The target is a Receptor L-domain domain-containing protein from Euteleostomi, or possibly one domain of it: MGLKMVDSVTAAQALRGCTVLNGSMDINLRGGNNIAAELEANLGQLEEITGFLKVRRSYALVSLSFLRNLRVIRGDTLMDGGYSFYAHDNQNLRQLWDWTQHTLSILQGRMFFQLNAKLCMSEIRKMEEVTGTRDRHTKNNIVSKTNGDQASCKNRLSTPIHTHTHTHTPTHPHTHTHTHTHTPPTHTPRHRHTHTPRHRHTHTHTYLWCFTDLGQCSTYHIL

The starting design is an 88-residue minibinder: GSVFSPEKLRLVNRAAKMFIKASMRELGVTAFDPEQRAAVKKEIMDYLKENYGSDPASVAEIDRIIEFHMNYFDKNGPNVNTEGVDYQ

Predicted starting complex, target first:
């Protein structure tokens, strides 16, 4: 599996509409003002990365919420050191995802967090709980004194944070359904005035599988 | 010159600053006493050696970088703006 370099909004455009990246992503957004909306337009449909996600020296990013639908990092390819999520020297990053509205599974691999000056350790510990990665550490590369500038963070974590990925998100707390054989969910319909059929079997999930070289993508339907 | 590439030197300076600030806040001090200073310096040195190089030339430069920043924070307190204040 290959590696997609995202060093600009233009580089992200190759993944527009992609729901599955068959490979890994290396985000290095050194500059740019207020690029989150364009990043979301290009990457906001991505649901799965089969390899790893690396975010480094991305001074333009204040959060990762532009990956609005990312639910799975498989870790089928790992970075050196065994990482499937890697955050290094992101000077303005203050948030990963809003964990009351977002969930993420990391199926294999460990996490790396160093030198993220504005990213508080409470955010990092919450991600460990949500992703199920806490018990994978054989060597800790989450270095607390290099994350979360003291002036930027009000609380130091001194007690275990309850693992509380809130299940009450209104649209699907486990909402990315790869429904191969399941009855499609119908819980939040928008009513239409047109003759749109509401069949249990008419909801399909269209996947756009994308490869790391130059936006080669395949449409894949699961009924 | 530095034994580190410009990128590594920037990261070493940043890590030293962050460690010192975090340690002052953890201890609740605006300047280290000698025992605190020695203990914190050892912690920073161990981290930087592991991540940036443990050969004698690297260790010597790391030592100078840590001392530079510790002196700066001792003089100015933990809330000083250190943007652009780096060991050359």
């Amino acid at each position: 599996m290959g590696l997609k370099m995202v060093d600009s909004v233009t580089a992200a455009q190759a993944l527009r509409g992609c729901t599955v990246l068959n490979g890994s992503m290396d985000i290095n957004l050194r500059g740019g003002n207020n690029i989150a909306a364009e990043l979301e337009a290009n990457l906001g449909q991505l649901e799965e990365i089969t390899g790893f996600l690396k975010v480094r020296r991305s001074y333009a990013l204040v959060s990762l919420s532009f990956l609005r639908n990312l639910r799975v990092i498989r870790g089928d390819t790992l970075m050196d050191g065994g990482y499937s999520f890697y955050a290094h020297d992101n000077q303005n990053l203050r948030q990963l995802w809003d964990w009351t509205q977002h969930t993420l599974s990391i199926l294999q691999g460990r996490m790396f967090f160093q030198l993220n000056a504005k990213l508080c350790m409470s955010e990092i510990r919450k991600m460990e709980e949500v992703t199920g990665t806490r018990d994978r550490h054989t060597k800790n590369n989450i270095v607390s004194k290099t994350n979360g500038d003291q002036a930027s963070c009000k609380n130091r974590l001194s007690t275990p944070i309850h693992t509380h990925t809130h299940t009450h998100t209104p649209t699907h707390p486990h909402t990315h359904t790869h429904t191969h054989t399941h009855t499609p969910p119908t819980h939040t319909p928008r009513h239409r005035h047109t003759h749109t059929p509401r069949h249990r079997h008419t909801h399909t999930h269209t996947y756009l599988w994308c490869f790391t070289d130059l936006g080669q993508c395949s449409t894949y339907h699961i009924l | 010159g530095s034994v580190f590439s410009p990128e590594k030197l920037r990261l070493v300076n940043r890590a030293a600053k962050m460690f010192i600030k975090a340690s002052m806040r953890e201890l609740g001090v605006t300047a280290f006493d000698p025992e605190q200073r020695a203990a914190v310096k050892k912690e920073i040195m161990d981290y930087l050696k592991e991540n940036y190089g443990s050969d004698p030339a690297s260790v010597a430069e790391i030592d100078r970088i840590i001392e530079f920043h510790m002196n700066y924070f001792d003089k100015n307190g933990p809330n000083v703006n250190t943007e652009g204040v780096d060991y050359q």

The site consists mostly of target loops, with a few strand residues. The binder's first helix runs from target R57 and D89, across L115, to the loop spanning V143 to D149, while its second helix meets target Q114 and that same loop.

All structures and outcomes here come from computation, not from experiment. Each design is built on and compared with the best so far, called the template.

## Design 1: F19→L

Binder F19, in the first helix, packs against target V143, K145 and T146. With leucine there, the design is a far poorer predicted binder and has no reliable placement on the target. Leucine is hydrophobic too, so the size or flat face of the ring may be what matters.

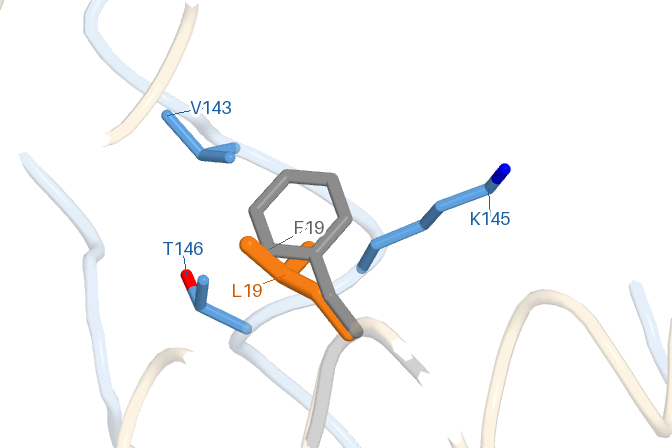
F19→L overlaid on the template's pose near target V143, K145 and T146, with the old side chain gray, the new one orange and target residues blue. Throughout, dashed lines are the polar contacts of just the one model drawn; the text counts only contacts that most of the models share.

## Design 2: E26→K

Further along the helix, binder E26 forms a salt bridge with target K145. On reversing its charge, the modelled interface deteriorates sharply, leaving no dependable pose. The substitution probably turns an attraction into a repulsion between two lysines.

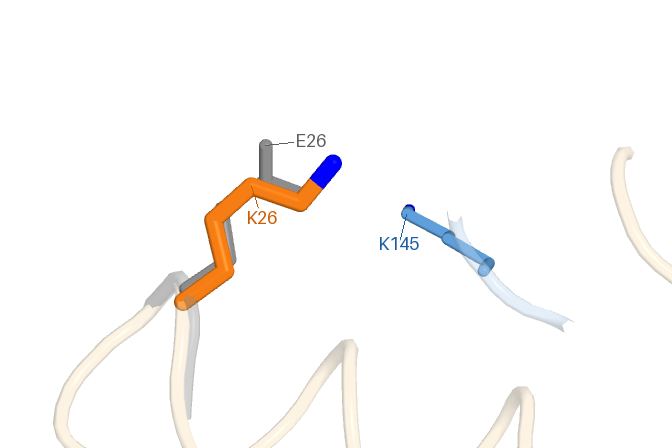
E26→K overlaid on the template's pose near target K145.

## Design 3: R14→L

Binder R14, in the first helix, makes a salt bridge with target D89, and both hydrogen bonds to and packs against Q91. The leucine variant is a better predicted binder and becomes the template.

L14 gives up those contacts and rests against target L115, which binder M18 stops touching. Binder E7 also now lies near the like-charged D89. The likely explanation for the gain is that burying nonpolar surface is worth more here than the arginine's polar contacts, especially as binder R10 still pairs with D89.

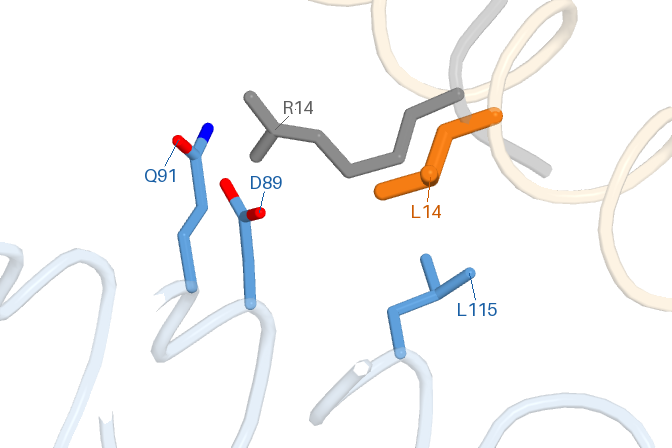
R14→L with target D89, Q91 and L115.

## Design 4: E7→D, F19→Q, K21→R

In the binder's first helix, E7 packs and pairs with target R57, F19 lies against V143, K145 and T146, and K21 pairs with D149. The design is expected to be a much weaker binder.

D7 and R21 preserve both salt bridges, and R21 adds packing on D149. However, D7 no longer packs on R57, Q19 loses V143, and binder E43 stops packing on K145. Losing the ring is a plausible cause, given design 1, but the three effects cannot be separated.

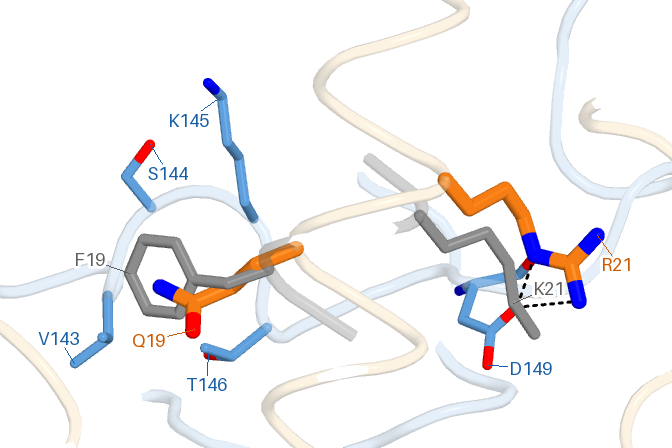
F19→Q and K21→R with target V143, S144, K145, T146 and D149.

## Design 5: L11→D

Binder L11, in the first helix, packs against target D89 and L115. Aspartate leaves the modelled interface about as good as before, and the template stays.

D11 still touches L115 and gains a salt bridge with target R57, but sits near the negative D89. Elsewhere, binder M18, E50 and N51 gain contacts while E43 loses one. The gains and costs may simply cancel.

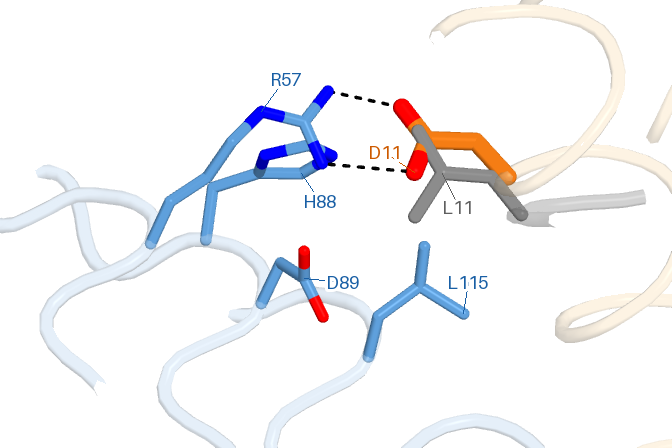
L11→D with target R57, H88, D89 and L115.

## Design 6: Y72→H

Binder Y72 sits in the third helix and has no consistent contact with the target. Predicted binding is essentially unchanged, so the substitution is not kept. H72 makes no lasting contact either, which probably explains the indifference.

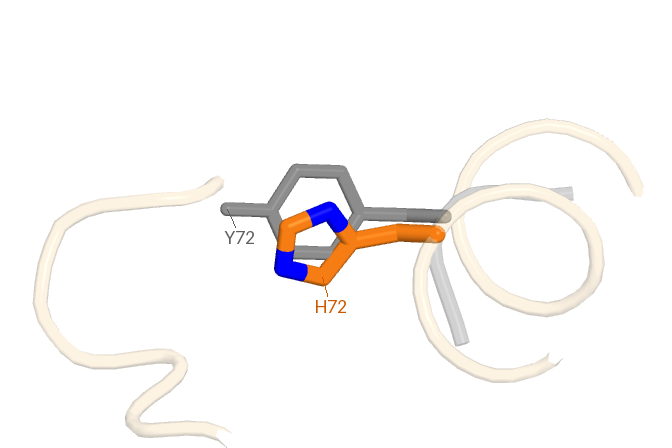
Y72→H, with no target residue near enough to be drawn.

## Design 7: F19→N

Asparagine replaces the binder ring that covers target V143, K145 and T146. The result is a far poorer predicted binder, with no settled pose. A small polar amide presumably cannot supply the ring's broad packing surface.

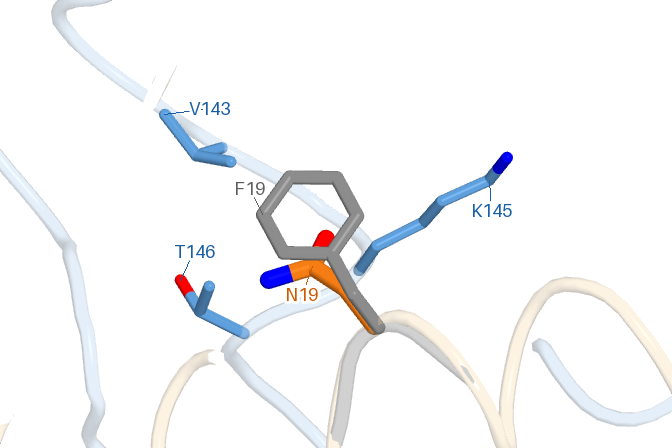
F19→N overlaid on the template's pose near target V143, K145 and T146.

## Design 8: R10→H, F19→E, E50→T

Binder R10, in the first helix, hydrogen bonds to target Y59 and pairs with D89. F19 packs on the K145 loop, and E50, in the second helix, grazes target N140.

The modelled interface deteriorates severely, and the binder's position becomes uncertain. Histidine is shorter than arginine and mostly neutral, while glutamate removes the ring at 19. Either could be responsible, and T50 is not tested alone.

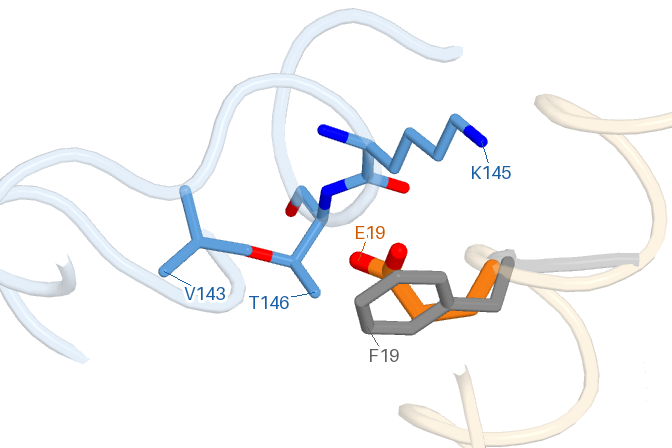
F19→E overlaid on the template's pose near target V143, K145 and T146.

## Design 9: M18→H

Binder M18, in the first helix, packs against target A117, T146 and N147. With histidine, the design is expected to bind much more weakly and lacks a trustworthy pose. Flexible, nonpolar methionine probably molds to this surface in a way a rigid, polar ring cannot.

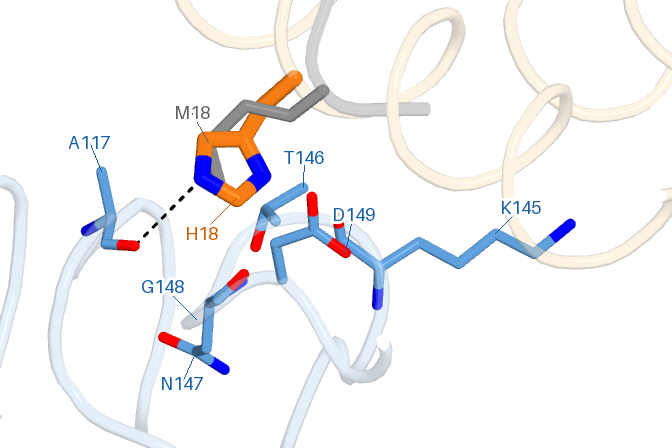
M18→H with target A117 and the loop from K145 to D149.

## Design 10: L11→I, K21→R, R25→V

Along the binder's first helix, L11 touches target D89 and L115, K21 pairs with D149, and R25 just brushes D149. Together the substitutions give a far poorer predicted binder that cannot be reliably placed.

The old contacts do not readily explain so large a loss. Isoleucine and valine both branch at the beta carbon and suit helices less well than the residues they replace, which may contribute.

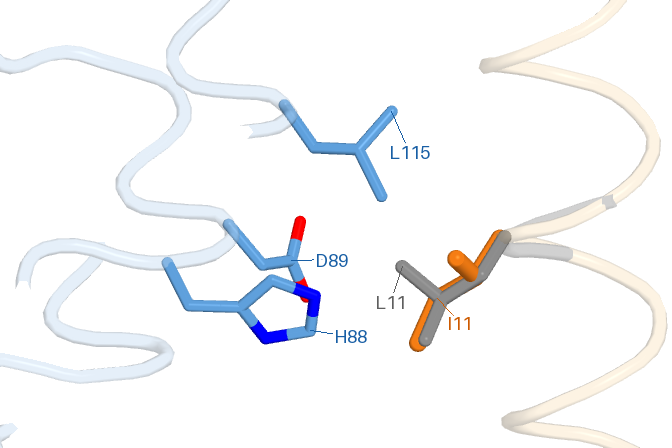
L11→I overlaid on the template's pose near target H88, D89 and L115.

## Design 11: E7→W, R10→M, M18→H

Binder E7 and R10 pair with target R57 and D89 respectively, and M18 packs on A117, T146 and N147. The modelled interface deteriorates drastically, with no clear pose. Both salt bridges become impossible, but M18→H alone has a similar effect, so little is learned about positions 7 and 10.

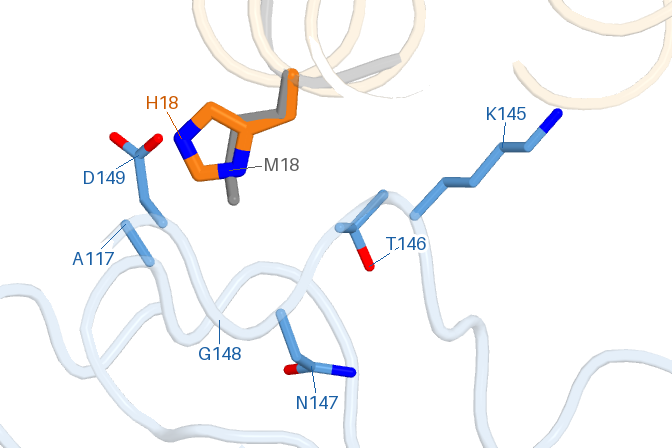
M18→H overlaid on the template's pose near target A117 and K145 to D149.

## Design 12: L14→F, L27→P, Y47→F

Binder L14 rests on target L115, while L27, in the same helix, has no regular target contact. Y47, in the second helix, hydrogen bonds to target Q114 and packs on Q114 and V143.

A much weaker binder is expected, and no pose is dependable. F47 lacks the hydrogen-bonding hydroxyl, proline may disrupt the helix, and F14 may crowd L115. None is singled out.

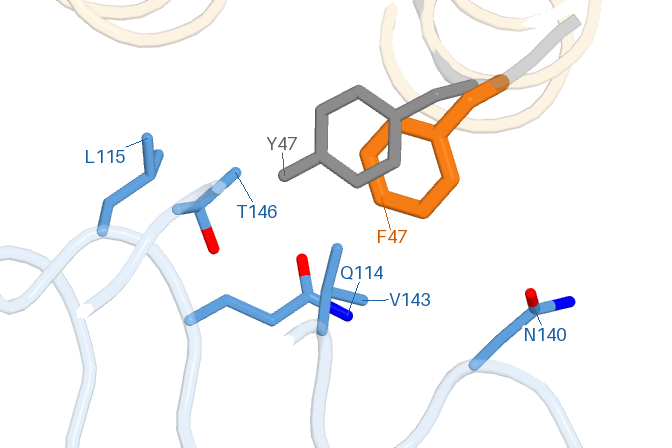
Y47→F overlaid on the template's pose near target Q114, L115, N140, V143 and T146.

## Design 13: E7→D, M18→D, L27→F

Binder E7 pairs with target R57, M18 lies on A117, T146 and N147, and L27 makes no stable contact. This combination is a far poorer predicted binder, without a reliable placement. Putting a short, charged side chain where methionine packs is a likely cause, consistent with design 9, though the other substitutions may share in it.

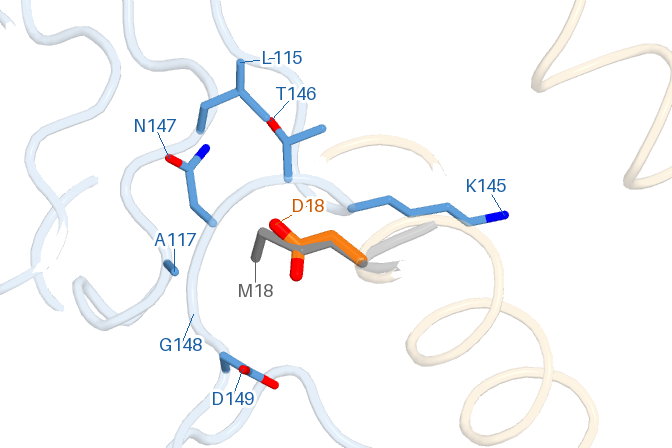
M18→D overlaid on the template's pose near target L115, A117 and K145 to D149.

## Design 14: R10→K, R25→M, E26→Q

Binder R10 engages target Y59 and D89, R25 lightly touches D149, and E26 pairs with K145. The modelled interface deteriorates greatly, leaving the pose unresolved.

Glutamine keeps glutamate's shape but not its charge, so a lost salt bridge with K145 would fit design 2. Lysine may also struggle to serve both of R10's partners, and M25 removes a positive charge near D149.

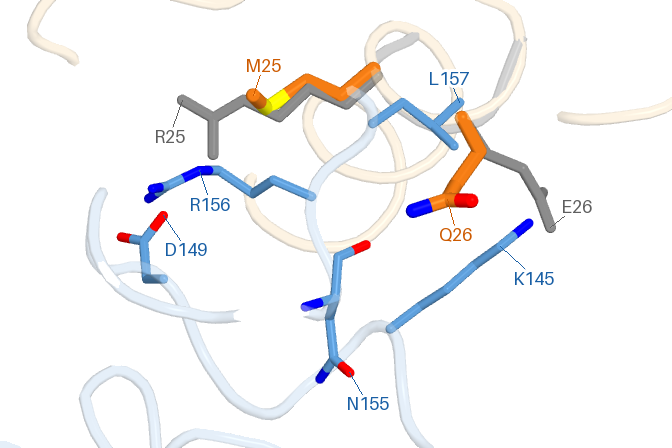
E26→Q and R25→M overlaid on the template's pose near target K145, D149, N155, R156 and L157.

## Design 15: R10→F, E43→Y, Y47→V

Binder R10 bonds to target Y59 and D89. In the second helix, E43 packs and pairs with target K145, and Y47 contacts Q114 and V143. The design is expected to be a far weaker binder and has no convincing pose. Removing two charged partners and the tyrosine's ring and hydroxyl probably strips away too much at once.

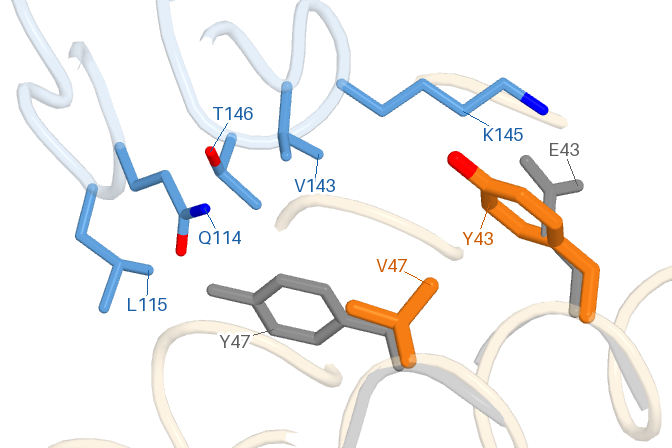
Y47→V and E43→Y overlaid on the template's pose near target Q114, L115, V143, K145 and T146.

## Design 16: F19→Y, N51→F, N71→D

Binder F19 packs on target V143, K145 and T146. N51, in the second helix, only skims target Q114, and N71, in the third, has no persistent contact. The modelled interface improves, and this design becomes the template.

Y19 keeps an aromatic ring against K145, although it loses V143 and T146. F51 reaches target F112 and N140, while D71 stays clear of the target. Elsewhere, binder L11 gains H88, M18 regains L115, R25 pairs with D149, and E43 stops packing on K145. The new nonpolar contact at 51 is an appealing explanation, but no design isolates it.

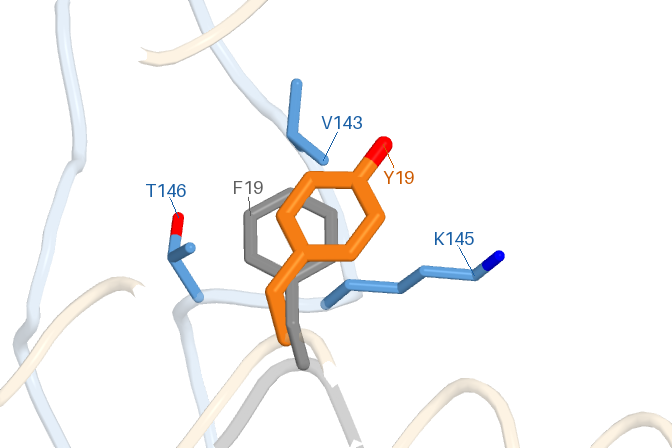
F19→Y with target V143, K145 and T146.

## What the predictions favor

Design 16 is the best overall, a far better predicted binder than the starting design, with a confidently modelled interface. It carries R14→L, F19→Y, N51→F and N71→D.

Its sequence is: GSVFSPEKLRLVNLAAKMYIKASMRELGVTAFDPEQRAAVKKEIMDYLKEFYGSDPASVAEIDRIIEFHMDYFDKNGPNVNTEGVDYQ

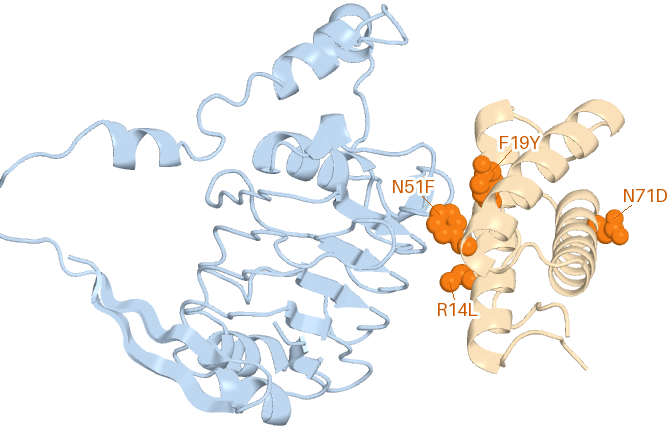
The final complex, with the target pale blue, the binder pale orange and side chains that differ from the start as orange spheres.

The predictions favor nonpolar packing around target L115 and the neighboring loop, supplied by binder L14 and M18, and an aromatic ring at binder position 19 against target K145. They also favor a negative charge at binder position 26 to pair with that lysine. These preferences have the firmest support, since each position is tested by a single substitution.

Other features of the best model rest on combined substitutions. Binder E7, R10 and E43 complement target R57, D89 and K145 respectively, and binder K21 and R25 pair with target D149. In the second helix, Y47 offers a ring and a hydroxyl to target Q114 and T146, and F51 covers target F112. Binder position 11 tolerates aspartate, and position 72 tolerates histidine.

The changes to avoid, by these predictions, are a nonaromatic residue at 19, a polar or charged one at 18, and a positive charge at 26.